Student: What is the target?

Tutor: It is a Fis family transcriptional regulator from Bdellovibrionota, or possibly one domain of it. The site is mostly strands and adjoining loops.

Student: Here is the target sequence: MMHKNNRVDFVGFTPDAEQKWLVEAEITKLLDRAPGQSSLSAVICSEAEGFSAKIQISSFSNNFEAYSTSIDLYGVMNKIDTELGNQFAAWKRERFRPQVS

And the starting nanobody: EVQLVESGGGLVQAGGSLGLSCSASGLTFENYRMGWYRQAPGKQREFVARITTEGKTYYADTVKGRFTISRDNAKNTVYLQMNSLKPEDTAVYYCSSIDKSLDVYWGQGTLVTVSS

Co-folded model of the target and the binder:
Amino acid sequence: MMHKNNRVDFVGFTPDAEQKWLVEAEITKLLDRAPGQSSLSAVICSEAEGFSAKIQISSFSNNFEAYSTSIDLYGVMNKIDTELGNQFAAWKRERFRPQVS
Amino acid sequence: EVQLVESGGGLVQAGGSLGLSCSASGLTFENYRMGWYRQAPGKQREFVARITTEGKTYYADTVKGRFTISRDNAKNTVYLQMNSLKPEDTAVYYCSSIDKSLDVYWGQGTLVTVSS
Repeated sequence: MMHKNNRVDFVGFTPDAEQKWLVEAEITKLLDRAPGQSSLSAVICSEAEGFSAKIQISSFSNNFEAYSTSIDLYGVMNKIDTELGNQFAAWKRERFRPQVS
Repeated sequence: EVQLVESGGGLVQAGGSLGLSCSASGLTFENYRMGWYRQAPGKQREFVARITTEGKTYYADTVKGRFTISRDNAKNTVYLQMNSLKPEDTAVYYCSSIDKSLDVYWGQGTLVTVSS
């Protein structure tokens, strides 16, 4: 299944097949949880001791962003998944919150 | 607006040398890690070389000992000196910049063709 308008940049290294698969799998999971018609931009950067990453998700009316660093790519993606999950939950609570007059 | 403009590409014989440069504008150059990437037809873009804000350098295994990245912060320019060129080095070479917030920018690329 093709991902809509996704952009993934690997900076400072050339990912191997396992690294690409891990990142694409996590992006798929994130987009399944994001608002409909969302697009995603990811930058994954090698560091002297590990990786850093930033993932931005944009929809018609909402934007979400997470940044992480870890000694391995799996850790980076797990931390981003947790942070974006918290933002999705907060967005859902605010979306359904009654207006106070 | 950030702009990265590569130059120096061209046709060179195998075993030869070529120097690329990349002029950057619209950014505080000394705060950016700079890199070179390349993409051959039908292949994914691959990392070539990177230089940190402190001047530390990193290279892909396929170019170590043959290519040298350097930077001149006074001229907002990053360089790639390519020696002992092989036909396998034929590609479009892209300059990139990235800061600590992971804002990344790419140049339009310069074609390098290495003939046998």

Tutor: Numbering runs sequentially along each chain, without an antibody scheme. All structures and binding outcomes here are computed predictions, not measurements.

Student: The first step is K56S, in the binder's CDR2. Lys56 has no steady target contact.

Tutor: It is predicted to be strongly beneficial and becomes the current lead. Ser56 makes no steady contact either, so any effect seems indirect. Binder Gln44 gains a hydrogen bond to the target's Pro15 backbone, and binder Val104 meets target Asp9.

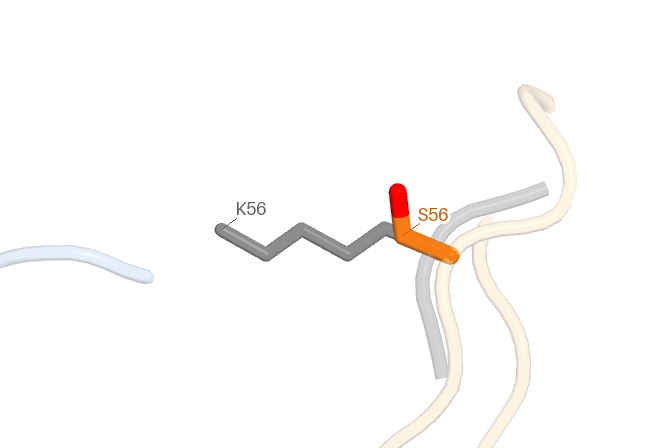
K56S, with the old side chain gray and the new one orange; target residues, blue in close-ups, are too distant to appear. These views use one predicted model apiece and draw its polar contacts as dashes; the discussion ignores those that don't recur across predictions.

Student: What about R50T+I98P? In CDR2, Arg50 hydrogen-bonds to target Ser46 and the Gly12 backbone; in CDR3, Ile98 rests against target Val11 and Cys45.

Tutor: The pair is predicted to be very damaging, with no reliable binding mode. Threonine lacks arginine's reach and proline may distort the loop, but their effects aren't separated.

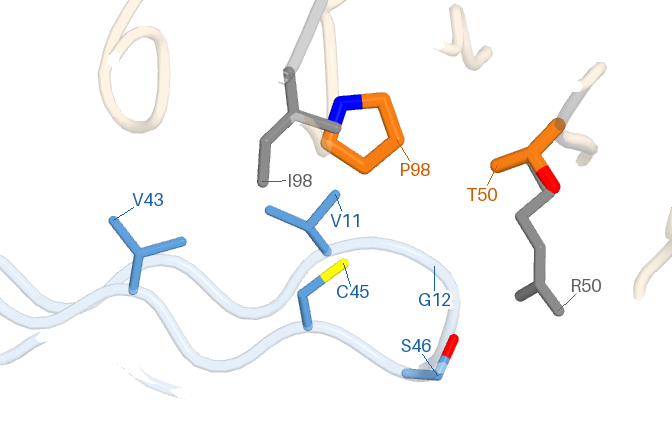
R50T+I98P overlaid on the earlier pose, with target Val11, Gly12, Val43, Cys45 and Ser46.

Student: And R50S+I98V, replacing those same residues?

Tutor: That is predicted to be neutral, so the current lead stays. Ser50 loses steady contact, and Val98 keeps only target Val11. Binder Arg33 bonds to the target's Ser46 backbone, and binder Val104 trades target Asp9 for Val11 and Val43, perhaps compensating.

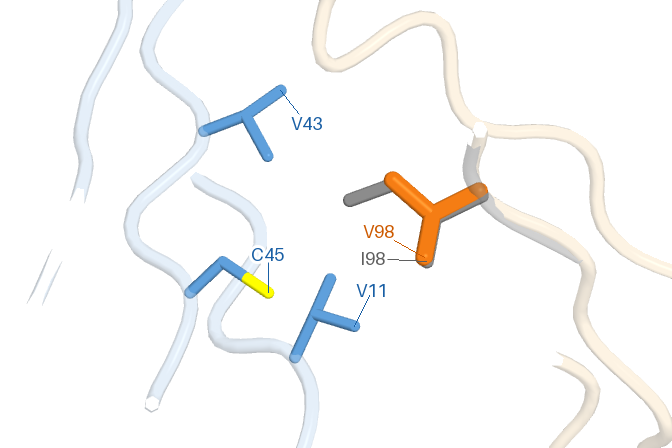
I98V beside target Val11, Val43 and Cys45.

Student: R33V replaces a CDR1 arginine that forms a salt bridge with target Glu47.

Tutor: Expect a much weaker binder; the model cannot place it reliably. Short, uncharged valine cannot make that bridge, which probably helps anchor the nanobody.

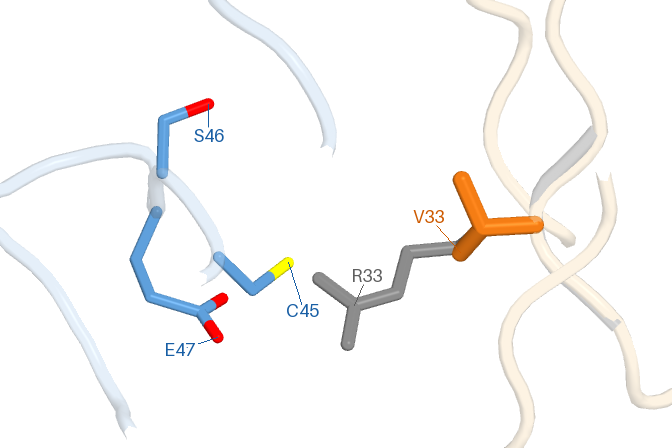
R33V overlaid on the earlier pose, with target Cys45, Ser46 and Glu47.

Student: Now L102D+D103S, in CDR3. Leu102 nestles among target Val43, Cys45, Ser52, Ala53, Lys54 and Tyr67, while Asp103 salt-bridges to that lysine.

Tutor: It scores far below the current lead, and its placement is uncertain. Putting charge into a largely nonpolar patch and removing a salt bridge could both hurt.

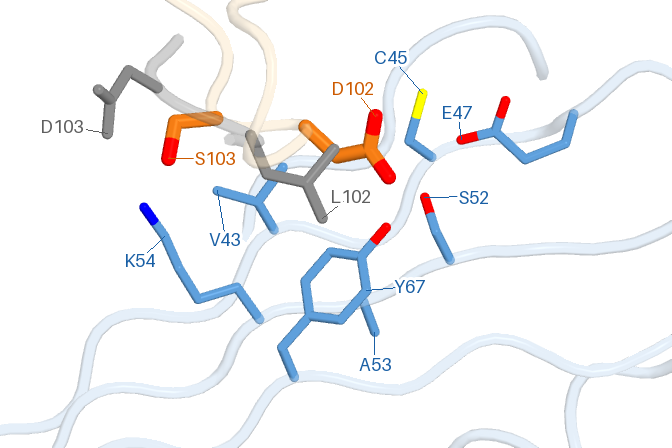
L102D+D103S overlaid on the earlier pose, with target Val43, Cys45, Glu47, Ser52, Ala53, Lys54 and Tyr67.

Student: How about S56R+S101R? Ser56 has no steady partner, and Ser101, in CDR3, hydrogen-bonds through its backbone to target Lys54.

Tutor: These are expected to reduce affinity sharply, and no dependable complex emerges. Arginine at 101 may be too bulky or repel that lysine, though position 56 could contribute.

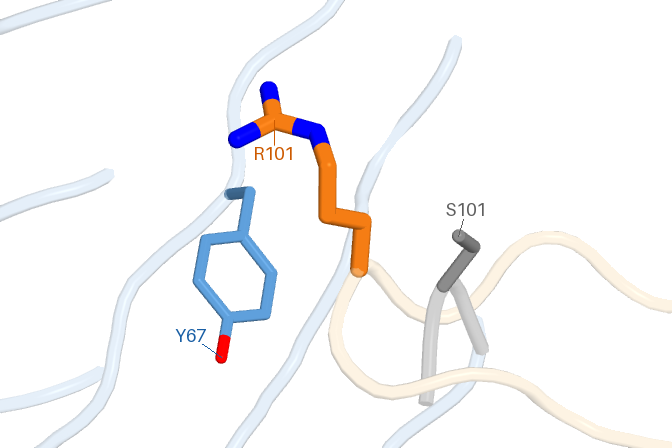
S101R near target Tyr67.

Student: K100Q+S101D changes that serine too, along with Lys100, which grazes target Tyr67.

Tutor: The prediction is strongly deleterious. Asp101 keeps the backbone bond, while Gln100 has no steady contact. Binder Gln44 loses target Pro15, and binder Trp106 loses its packing against target Asp9, hinting at a wider shift.

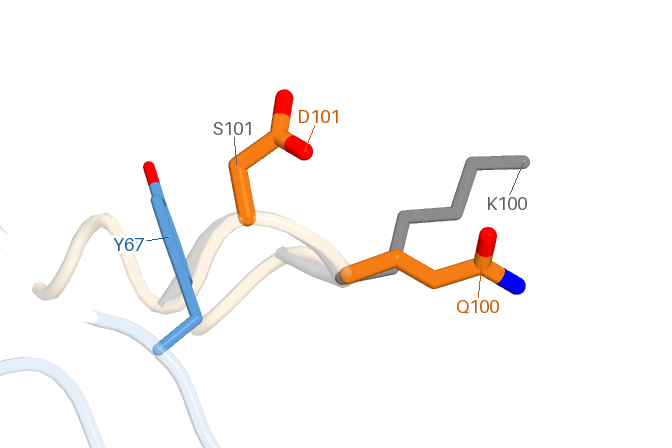
K100Q+S101D near target Tyr67.

Student: What does R50H do, given Arg50's bonds to target Gly12 and Ser46?

Tutor: It is expected to be a weaker binder. His50 touches Gly12 but makes neither bond, perhaps for lack of reach. Binder Gln44 loses target Pro15 and Lys20, binder Glu46 leaves target Thr14, and binder Arg45 nears the like-charged target Arg7.

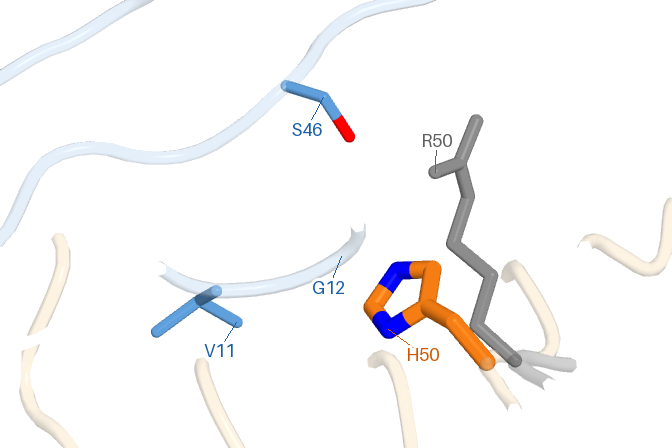
R50H beside target Val11, Gly12 and Ser46.

Student: Next is V104M, where CDR3's Val104 lies against target Asp9.

Tutor: A large drop in affinity is predicted, with no trustworthy docking. Long, flexible methionine may fit poorly, though the contacts don't show why.

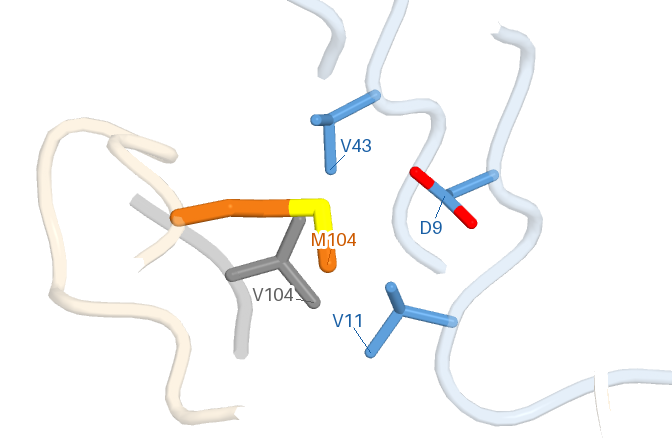
V104M beside target Asp9, Val11 and Val43.

Student: Consider I98M+L102I. Ile98 touches target Val11 and Cys45, and Leu102 covers the patch from target Val43 to Tyr67.

Tutor: The variant scores far below the current lead and has no convincing placement. Both changes stay hydrophobic, so shape probably matters at one or both positions.

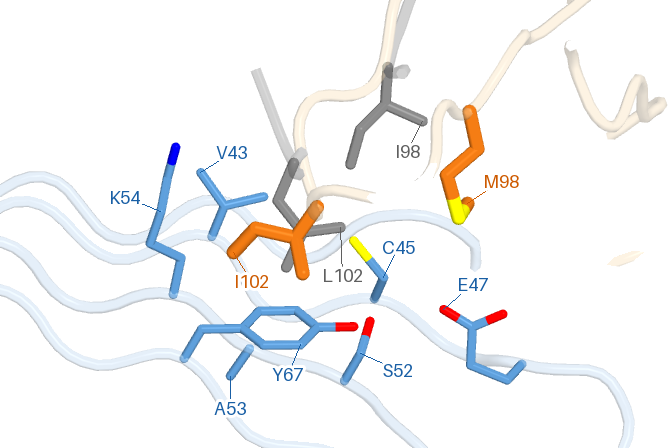
I98M+L102I with target Val43, Cys45, Glu47, Ser52, Ala53, Lys54 and Tyr67.

Student: R50M+Y58P removes Arg50, with its hydrogen bonds, and CDR2's Tyr58, which brushes target Gly12.

Tutor: Together they are predicted to be deleterious. Met50 touches Gly12 but cannot replace arginine's bonds, and Pro58 only skims it. Binder Tyr37 and Gln44 also lose hydrogen bonds to the target. Either change could be responsible.

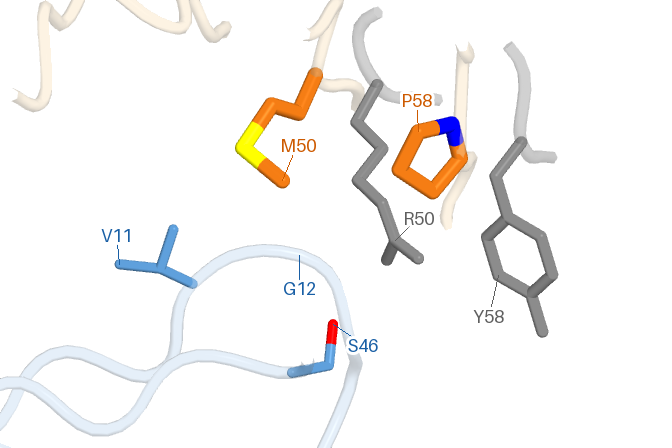
R50M+Y58P beside target Val11, Gly12 and Ser46.

Student: And S101Q alone, at the serine whose backbone bonds to target Lys54?

Tutor: It is predicted to be severely damaging, leaving the binding mode unresolved. Every replacement tried here is larger than serine, suggesting limited room or a preferred loop shape.

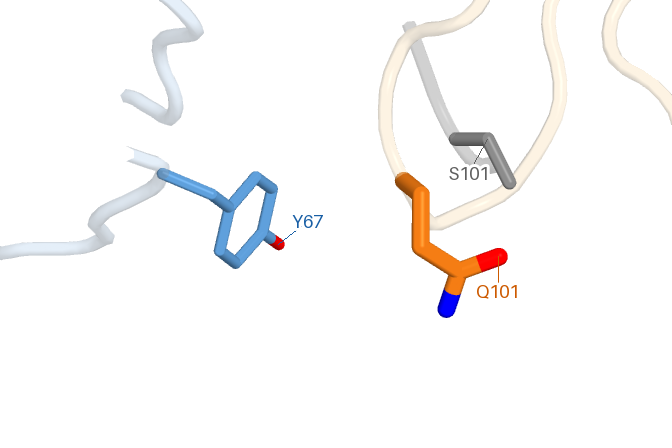
S101Q near target Tyr67.

Student: L102R swaps out the leucine lying across target Val43, Ala53 and their neighbors.

Tutor: A far weaker binder is expected, again without a reliable complex. Arginine's charge probably suits neither the nonpolar surface nor nearby target Lys54.

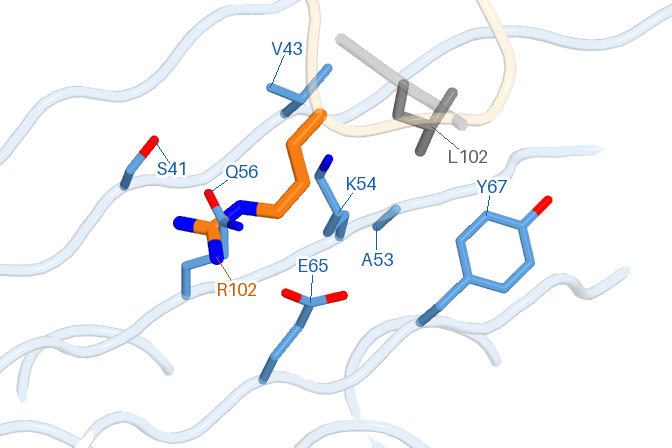
L102R overlaid on the earlier pose, with target Ser41, Val43, Ala53, Lys54, Gln56, Glu65 and Tyr67.

Student: What about Y58Q, at the tyrosine that brushes target Gly12?

Tutor: This is predicted to be advantageous and joins K56S in the current lead. Gln58 is just as peripheral, so its contacts don't explain the gain. Binder Gln44 picks up target Thr14 and binder Val104 gains target Val43, while binder Leu102 loses target Cys45.

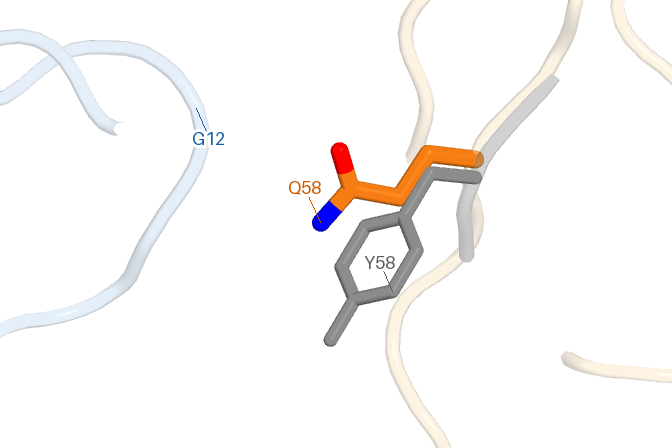
Y58Q near target Gly12.

Student: N31T changes a CDR1 residue with no steady target contact.

Tutor: It is predicted to be tolerated, with no clear gain, and isn't kept. Thr31 also lacks a partner, which probably explains the indifference.

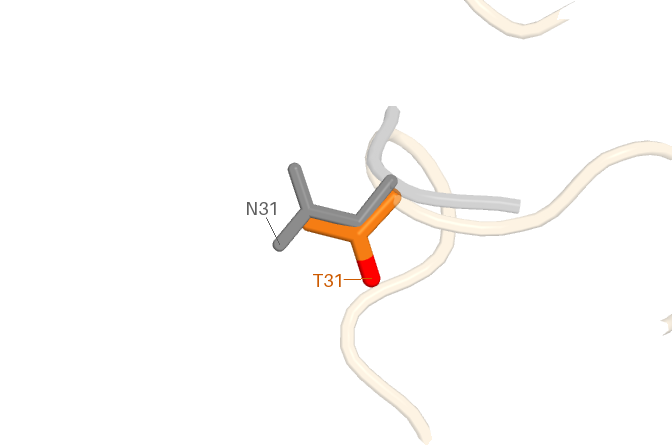
N31T, with no target residue close enough to draw.

Student: And R50T alone? Arg50 now touches target Gly12 and bonds to the side chain and backbone of target Ser46.

Tutor: That is expected to reduce affinity greatly. Thr50 merely grazes target Val11 and Gly12, and binder Tyr37 and Gln44 lose bonds to the target's backbone. Arginine probably steadies this region, although the neutral R50S+I98V shows it isn't indispensable in every context.

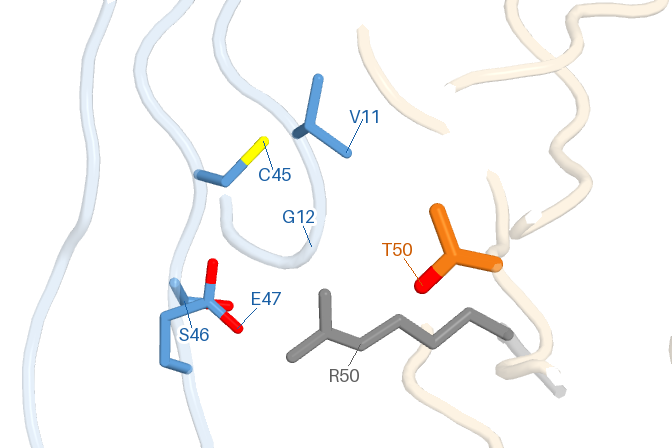
R50T beside target Val11, Gly12, Cys45, Ser46 and Glu47.

Student: How does D99N+V104L fare? In CDR3, Asp99 has no steady contact, and Val104 now touches target Val11 and Val43.

Tutor: The pair is expected to enhance affinity and becomes the current lead. Asn99 has no steady partner, while Leu104 spans target Asp9, Val11 and Val43. Binder Leu102 regains target Cys45 and adds a backbone bond to target Lys54. Branched leucine may fit where methionine didn't, but neither change is tested alone.

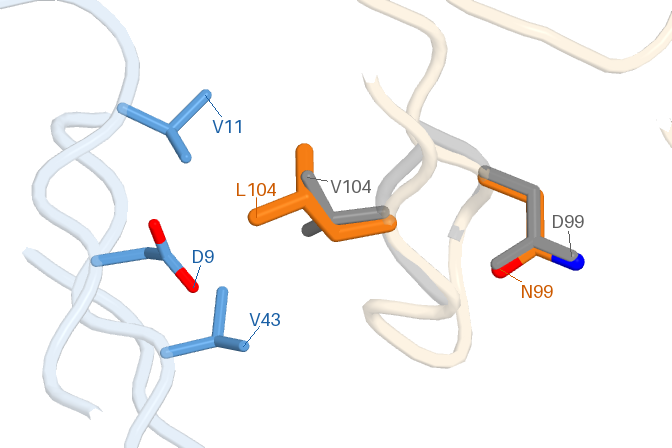
D99N+V104L with target Asp9, Val11 and Val43.

Student: Which design is best overall?

Tutor: K56S+Y58Q+D99N+V104L, predicted to bind far more strongly than the start: EVQLVESGGGLVQAGGSLGLSCSASGLTFENYRMGWYRQAPGKQREFVARITTEGSTQYADTVKGRFTISRDNAKNTVYLQMNSLKPEDTAVYYCSSINKSLDLYWGQGTLVTVSS

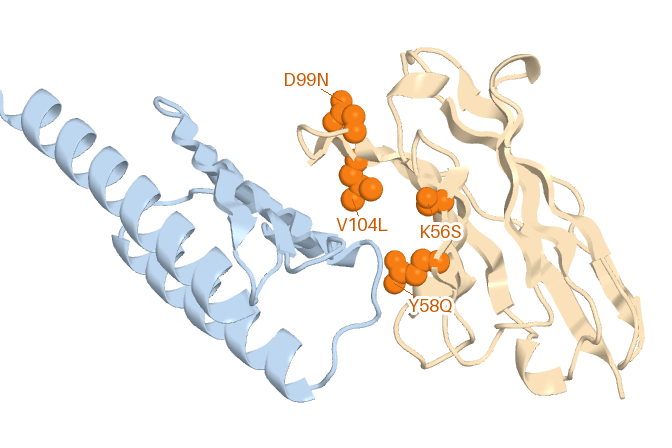
The final complex, with the target pale blue, the binder pale orange and changed side chains as orange spheres.

Student: So what does this target want from a binder?

Tutor: The predictions favor branched hydrophobic residues in CDR3: Ile98, Leu102 and Leu104 cover the strands around target Val11, Val43 and Cys45. Around them, they favor binder Arg33 pairing with target Glu47, Asp103 with target Lys54, and Arg50 bonding to target Ser46, plus a small serine at binder position 101.

The binder's framework contributes too, though no step changes it: Tyr37, Gln44, Glu46 and Phe47 line the target's Gly12 to Pro15 loop, and Trp106 meets target Asp9. Away from the main contacts, the predictions prefer binder Ser56 and Gln58, for unclear reasons. They argue against charge at binder position 102, larger residues at 101, methionine at 104, and losing Arg33 or, in most contexts, Arg50.